Tuning a nanobody against a Nocardia LuxR family protein

The target is a regulatory LuxR family protein from Nocardia.

Target sequence: MSVDSISLDRVDSQVLAQLCSGVKDETAAREMDVSVRTYRRYVARILRILNAKSRFQAGIKVAELGLVDIG

Starting nanobody, numbered sequentially along its chain: QVQLQESGGGTVQPGGSLKLSCSAAPEIISRVNGMGWFRQAPGQEREFVAGILLHFGKTYYADSVKGRFTISRDNAMNAVYLQMNSVKAEDTAVYYCAASSRLGPLISEEVYDYWGQGTQVTVSS

A model of the two together, with the target as the first chain:
């Protein structure tokens, strides 16, 4: 694979996994025991770390990293 | 203080089963994104066995164990298990638990930051 790995803390990894699961922000926030506003702040941080302009681009980066099976 | 604690090692007959466990200490959990197992037989280099990305759930297996070994994680994502089925003499080794702060492929030793002390698995006829 062309992209090997990235170093994230566990909270950021959990946020990224939640985004890729397709759940609504409210559900993800509840599962992480944080407010929706806090969850969205974490999403913004993850987008900056990934140099992604949108959640869609973040999903593309996740696929490039091989973190999910595309088939 | 012990950062990774393996358990479950022992002696098993060929064709038998054994389950290994590994738990990560609280002080490293926030940095752990993946966990896996390596093994080293006498006179051999340590080799990858299996790995799992804790939040994504993706698994990796060495070809030599595919279909026989299964890696899984606990609900709290602080521990992993290696179910060893249909064991063979060549599975005899010290099995090491390892943990990685990286999010990506888990098949190389270089991505793992934490290592357990190892647990002996002996397959004897």
């Amino acid at each position: 694979m062309s992209v090997d790995s990235i170093s994230l803390d566990r909270v950021d990894s959990q946020v990224l996994a939640q985004l890729c699961s397709g759940v609504k922000d409210e559900t993800a926030a509840r599962e992480m025991d944080v407010s929706v506003r806090t969850y969205r702040r974490y999403v913004a941080r993850i987008l900056r770390i990934l140099n992604a302009k949108s959640r869609f681009q973040a999903g593309i980066k996740v696929a490039e990293l091989g973190l999910v099976d595309i088939g | 203080q012990v950062q990774l604690q393996e358990s479950g090692g022992g002696t098993v007959q060929p064709g038998g089963s054994l389950k290994l466990s590994c738990s990560a200490a609280p002080e490293i959990i926030s940095r752990v994104n993946g966990m896996g197992w390596f093994r080293q037989a006498p006179g051999q280099e340590r080799e990858f066995v299996a790995g799992i990305l804790l939040h994504f759930g993706k698994t990796y297996y060495a070809d030599s164990v595919k279909g026989r070994f299964t890696i899984s994680r606990d609900n709290a994502m602080n521990a992993v298990y290696l179910q060893m089925n249909s064991v063979k003499a060549e599975d005899t080794a010290v099995y090491y638990c390892a943990a990685s702060s990286r999010l990506g492929p888990l098949i190389s030793e270089e991505v793992y930051d934490y290592w357990g002390q190892g647990t002996q698995v002996t397959v004897s006829s």

All structures and binding outcomes here are computed by a prediction model rather than measured.

1. Binder I29 in CDR1 rests against target R10, while H55 in CDR2 hydrogen-bonds to R10 and touches target Q14. What's the likely effect of I29T with H55Q? Result: A predicted gain in binding, so both swaps stay. T29 makes a backbone hydrogen bond to R10, although binder A76 loses one, and Q55 lies against target S13 and Q14. Polar side chains may suit this polar patch.

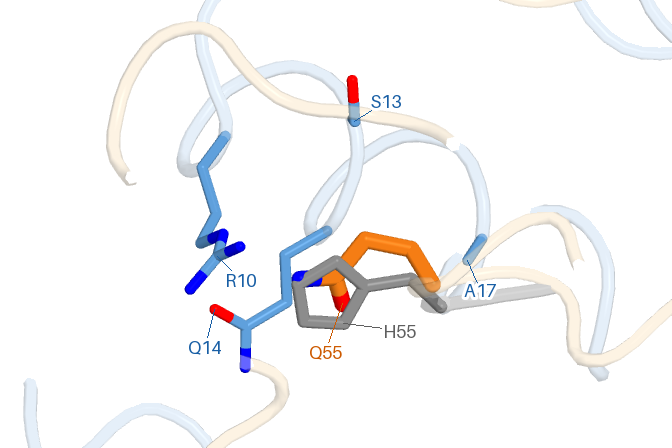
H55Q near target R10, S13, Q14 and A17, with the old side chain gray, the new one orange and target residues blue. Only one of the repeated predictions is pictured each time, with dashes for its possible hydrogen bonds; a bond that most other predictions lack is treated as absent in the text.

2. Binder K58 in CDR2 bonds to target G66's backbone, touches L67 and forms a salt bridge with D69. In CDR3, S101 grazes target I6 through L8, and G104 grazes S5, L65 and L67. Judge the K58R, S101N, G104T mutant: does predicted binding drop? Result: No, it climbs, and all three carry forward. R58 lies along target L67 through D69, and binder Y60 now bonds to G66. N101 makes a backbone hydrogen bond with target S7, while T104 bonds to D4's backbone and touches S5. Anchoring the target's N-terminal loop plausibly helps.

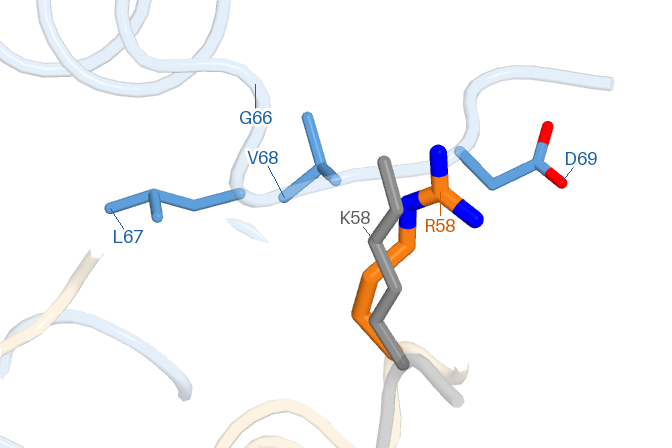
K58R beside target G66, L67, V68 and D69.

3. Binder T29 makes a backbone bond to target R10, and Q55 meets S13 and Q14. Might the T29K, Q55I mutant be expected to bind more poorly? Result: Yes, poorer binding is expected. K29 keeps the bond, and I55 also reaches R10. However, binder A76 and N78 lose their R10 bonds, and F56 loses target C20, which may outweigh a new R10 bond from binder V32.

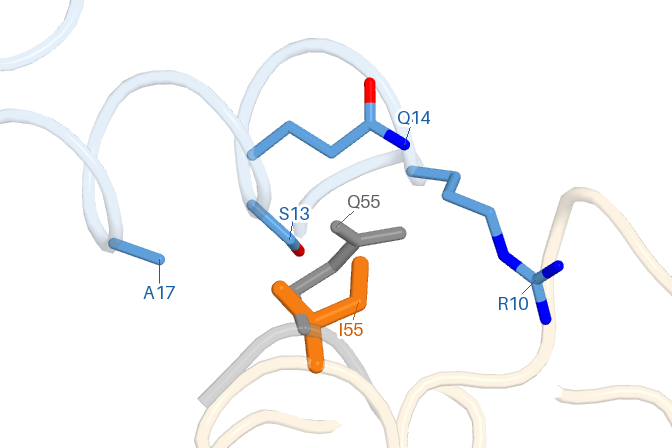
Q55I among target R10, S13, Q14 and A17.

4. Binder S30 in CDR1 bonds to target R10, backbone to backbone. How would S30D change engagement with the target? Result: Predicted engagement is about the same, so serine stays. D30 keeps the bond but forms no salt bridge with the arginine, suggesting that the main chain does the work.

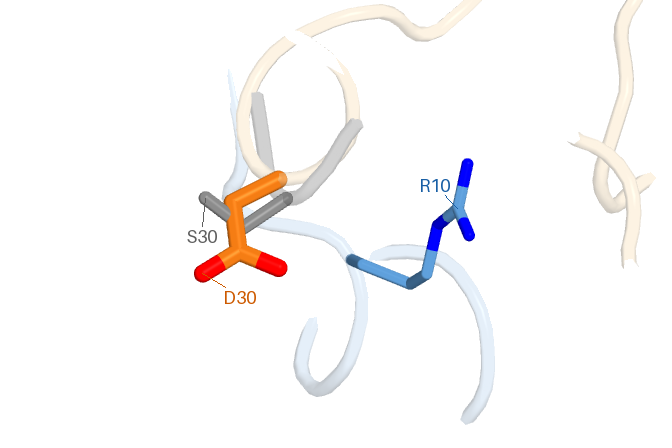
S30D beside target R10.

5. Binder L103 in CDR3 pairs backbones with target I6 and nestles against I6, L8 and L67. What's the likely effect of L103P? Result: A large predicted loss, with no reliable placement on the target. Proline lacks a backbone NH and restricts the loop's shape, so it probably disrupts the pairing.

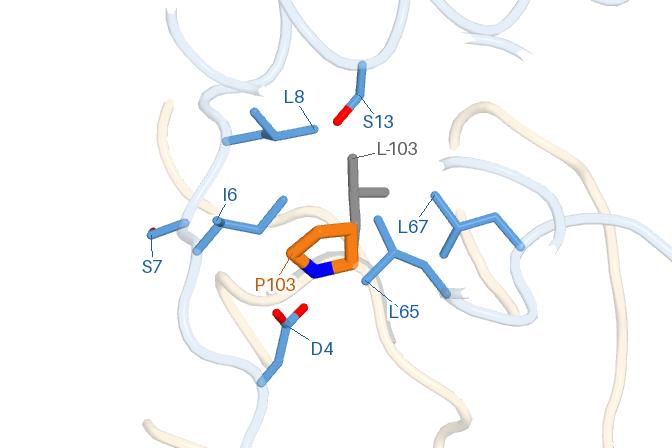
L103P amid target D4, I6, S7, L8, S13, L65 and L67.

6. Binder T29 bonds to target R10 through the backbone, and R58 runs along L67 through D69. Judge the T29R, R58K mutant: does predicted binding drop? Result: No, it holds roughly steady, and neither swap is kept. R29 preserves the bond, and K58 forms a salt bridge with target D69. Binder A76 and P105 let go of target R10 and L65, respectively, so gains and losses may cancel.

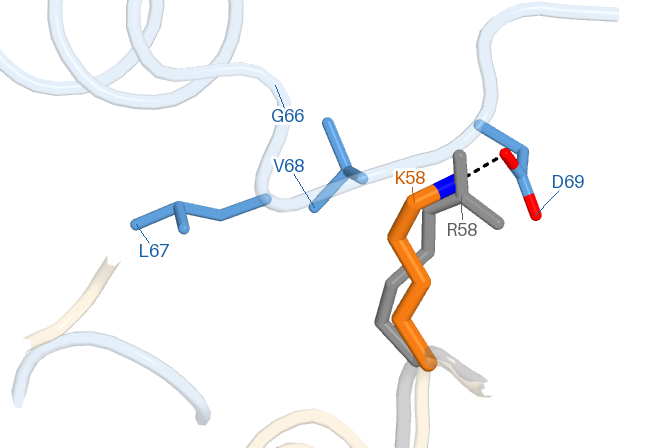
R58K beside target G66, L67, V68 and D69.

7. Binder R58 borders target L67 through D69, and L103 sits against I6, L8 and L67. Might R58K with L103M be expected to bind more poorly? Result: Yes, predicted binding falls. K58 again pairs with D69, and M103 retains leucine's partners, so the contacts don't explain the loss. The previous mutant tolerated R58K, which hints that flexible methionine fits less well, though neither swap is tested alone.

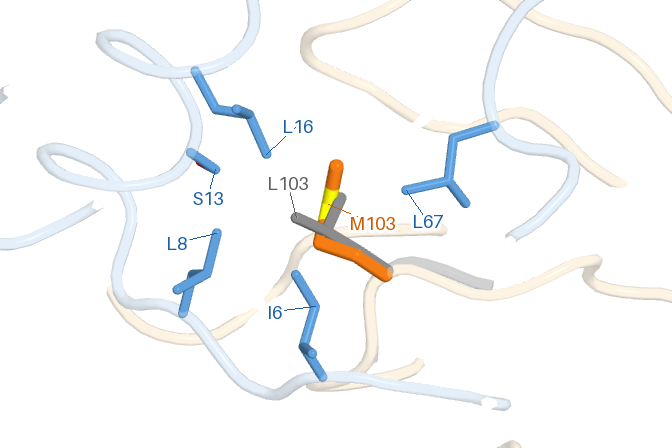
L103M among target I6, L8, S13, L16 and L67.

8. Binder S30 pairs backbones with target R10, V32 in CDR1 has no steady partner, and R102 in CDR3 leans on target S5. How would S30D, V32L and R102G change engagement? Result: They weaken it in the prediction. D30 keeps its bond, L32 only brushes R10, and G102 gives up S5 for a faint touch on target I6. Since S30D alone changes little, suspicion falls on the other two; glycine may loosen CDR3.

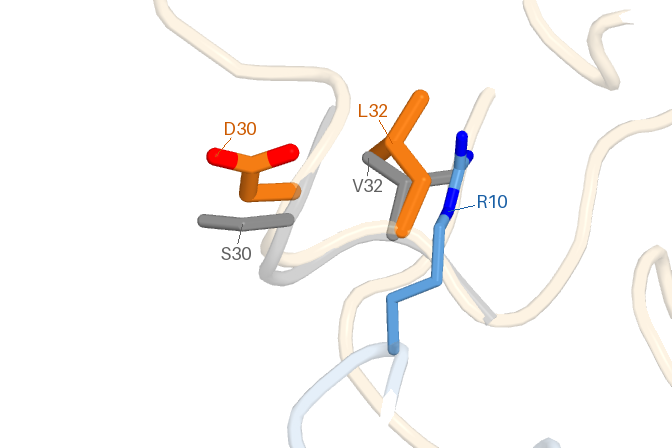
S30D and V32L near target R10.

9. Binder T29 bonds to target R10. F56 in CDR2 sits among target L16, A17, C20, V62, L67 and V68, and P105 in CDR3 touches L65 and G66. What's the likely effect of T29S, F56Y and P105G? Result: A steep predicted loss, with no dependable bound structure. Tyrosine's hydroxyl may be unwelcome in that hydrophobic pocket, or glycine may slacken the loop; this mutant can't separate the causes.

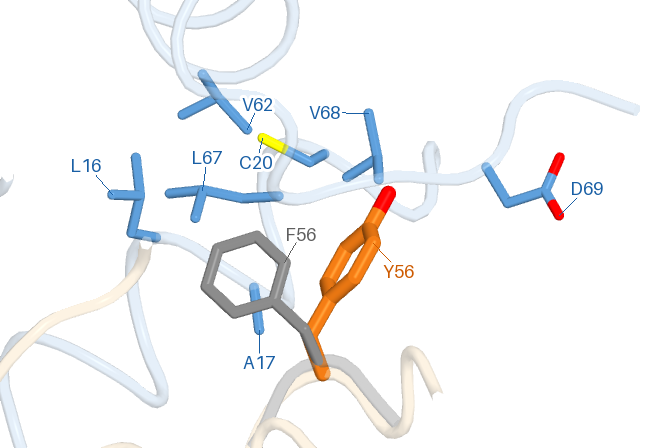
F56Y laid onto the earlier design's pose, among target L16, A17, C20, V62, L67, V68 and D69.

10. Binder P105 rests on target L65 and G66. Judge the P105R mutant: does predicted binding drop? Result: No, it rises, making this the best design so far. R105 keeps both partners, binder E110 gains contact with target V3, and F56 loses target V62. Replacing rigid proline may let CDR3 settle differently; no new salt bridge accounts for the gain.

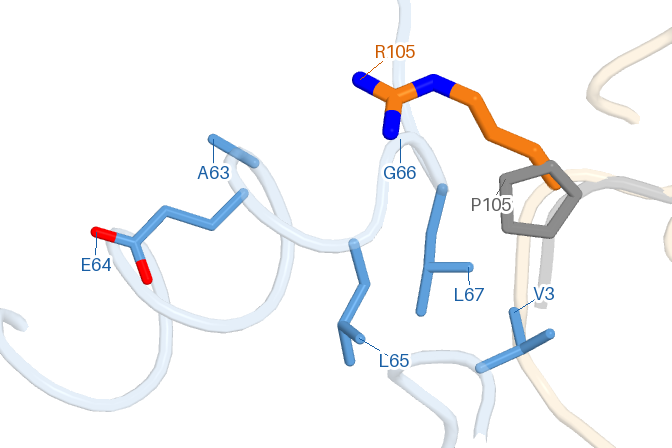
P105R near target V3, A63, E64, L65, G66 and L67.

11. Binder T104 hydrogen-bonds to target D4's backbone and touches S5. Might T104V be expected to bind more poorly? Result: Yes, weaker binding is predicted. Valine still touches S5, and binder F56 regains target V62, but the D4 bond disappears. Valine has nearly threonine's shape without its hydroxyl, so that bond is the likely difference.

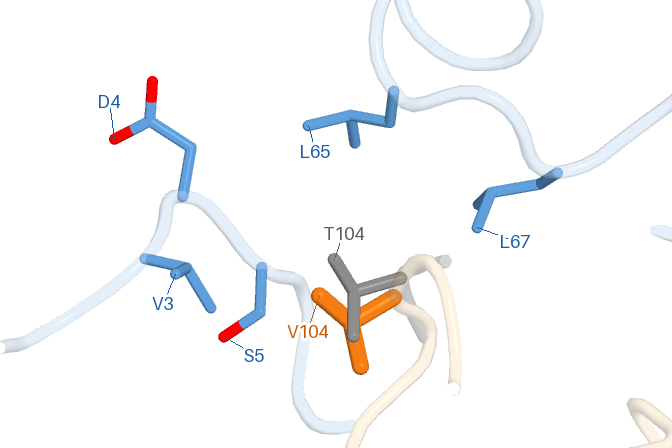
T104V near target V3, D4, S5, L65 and L67.

12. Binder Q55 meets target S13 and Q14, L103 contacts I6, L8 and L67, and V111 in CDR3 touches V3. How would Q55E, L103V and V111A change engagement? Result: They greatly weaken predicted engagement. E55 gains a salt bridge with target R10, but V103 keeps only its backbone bond to I6 and its contact with L8 and L67, while A111 leaves V3. Binder N78, N101 and E110 also lose their holds on target R10, S7 and V3, respectively. The shorter hydrophobic side chains may cost more than the charge pair earns.

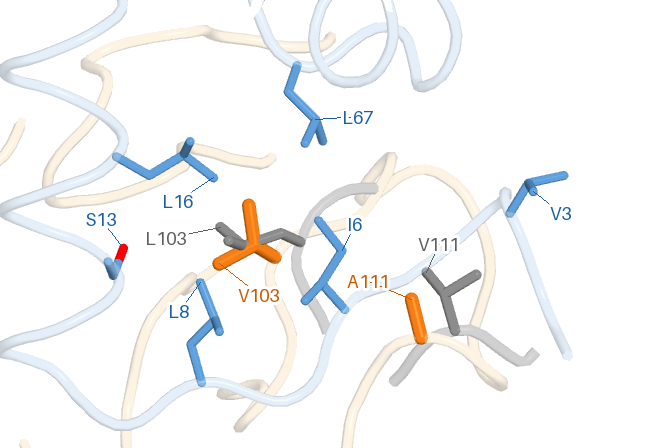
L103V and V111A near target V3, I6, L8, S13, L16 and L67.

13. Binder L103 pairs backbones with target I6 and fits against I6, L8 and L67. What's the likely effect of L103Y? Result: Likely a large loss in binding, and the model cannot place the mutant with confidence. Tyrosine is probably too bulky here. Taken with the proline, methionine and valine mutants, this suggests a close fit to leucine's shape.

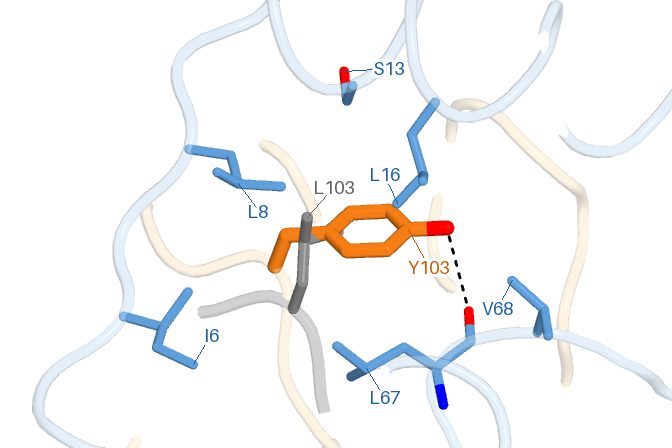
L103Y among target I6, L8, S13, L16, L67 and V68.

14. Binder F56 contacts target L16, A17, L67 and V68, Y60 in CDR2 bonds to G66's backbone, and R105 touches L65 and G66. Judge the F56R, Y60G, R105Y mutant: does predicted binding drop? Result: Yes, sharply, and no convincing complex emerges. Arginine would put a charge in a hydrophobic pocket, and glycine cannot replace tyrosine's side-chain bond. Either could hurt, while R105Y's share is unknown.

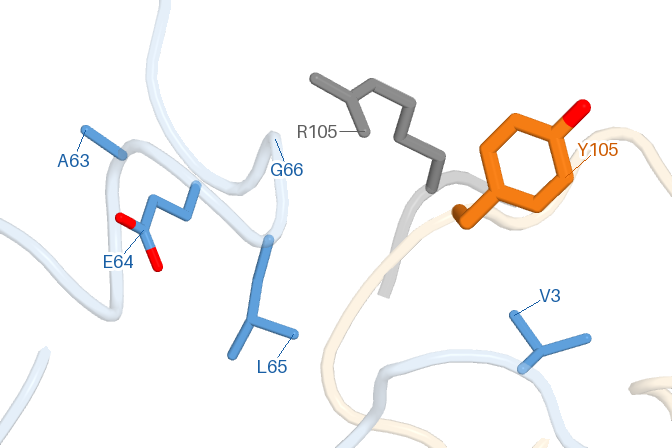
R105Y laid onto the earlier design's pose, near target V3, A63, E64, L65 and G66.

15. Binder S30 bonds to target R10, L53 in CDR2 touches L67, and T104 holds D4 and S5. Might the S30W, L53M, T104F mutant be expected to bind more poorly? Result: Yes, far poorer binding is expected, and its position on the target is uncertain. Like valine, phenylalanine lacks threonine's hydroxyl, and the two new aromatic side chains may crowd the interface. No single swap can be blamed.

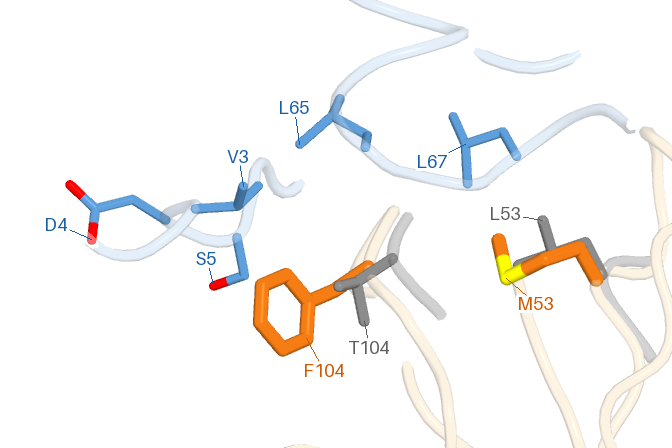
T104F and L53M near target V3, D4, S5, L65 and L67.

16. Binder T29 and S30 both hold target R10 through backbone hydrogen bonds. How would T29Q with S30N change engagement? Result: They strengthen predicted engagement, and both are kept. The two bonds persist, while binder A76 loses its bond to R10, so the contacts leave the gain unexplained.

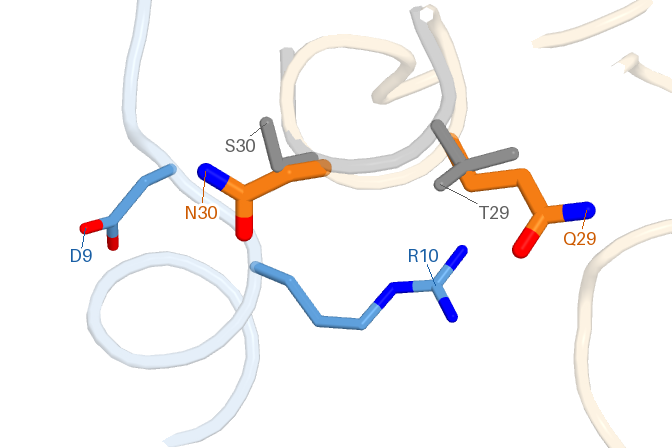
S30N and T29Q near target D9 and R10.

That last mutant is the best design overall. It carries I29Q, S30N, H55Q, K58R, S101N, G104T and P105R, and is predicted to bind far better than the start, with a confidently modelled interface.

Final sequence: QVQLQESGGGTVQPGGSLKLSCSAAPEIQNRVNGMGWFRQAPGQEREFVAGILLQFGRTYYADSVKGRFTISRDNAMNAVYLQMNSVKAEDTAVYYCAASNRLTRLISEEVYDYWGQGTQVTVSS

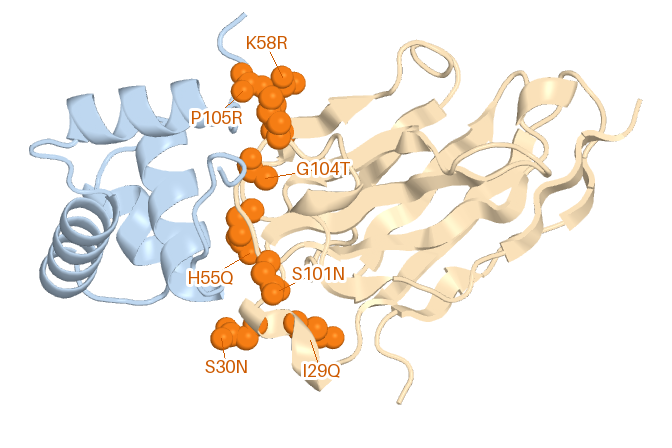
The final complex, with the target pale blue, the binder pale orange and side chains that differ from the start as orange spheres.

What does this target want? The predictions favor two hydrophobic anchors on the binder: phenylalanine at 56, against target L16, A17, V62, L67 and V68, and leucine at 103, against I6, L8 and L67. Binder L53 and V111 add contact with target L67 and V3.

Around these anchors, the predictions favor polar contacts. Binder T104 offers a hydroxyl to target D4, N101 bonds to S7, and N33 bonds to L8 and S13. Target R10 is held by binder Q29, N30 and framework residues M77 and N78, mostly through backbone bonds. Neutral, polar Q55 suits target S13 and Q14. Near the target's C-terminus, binder R58 supplies a positive charge for D69, while Y60 and R105 meet G66.

The clearest things to avoid are proline or tyrosine at binder 103 and losing the hydroxyl at 104. Evidence from combined swaps also argues against other replacements at 103, a hydroxyl or charge at 56, and trading interface side chains for smaller ones. An added salt bridge is no guarantee of better predicted binding.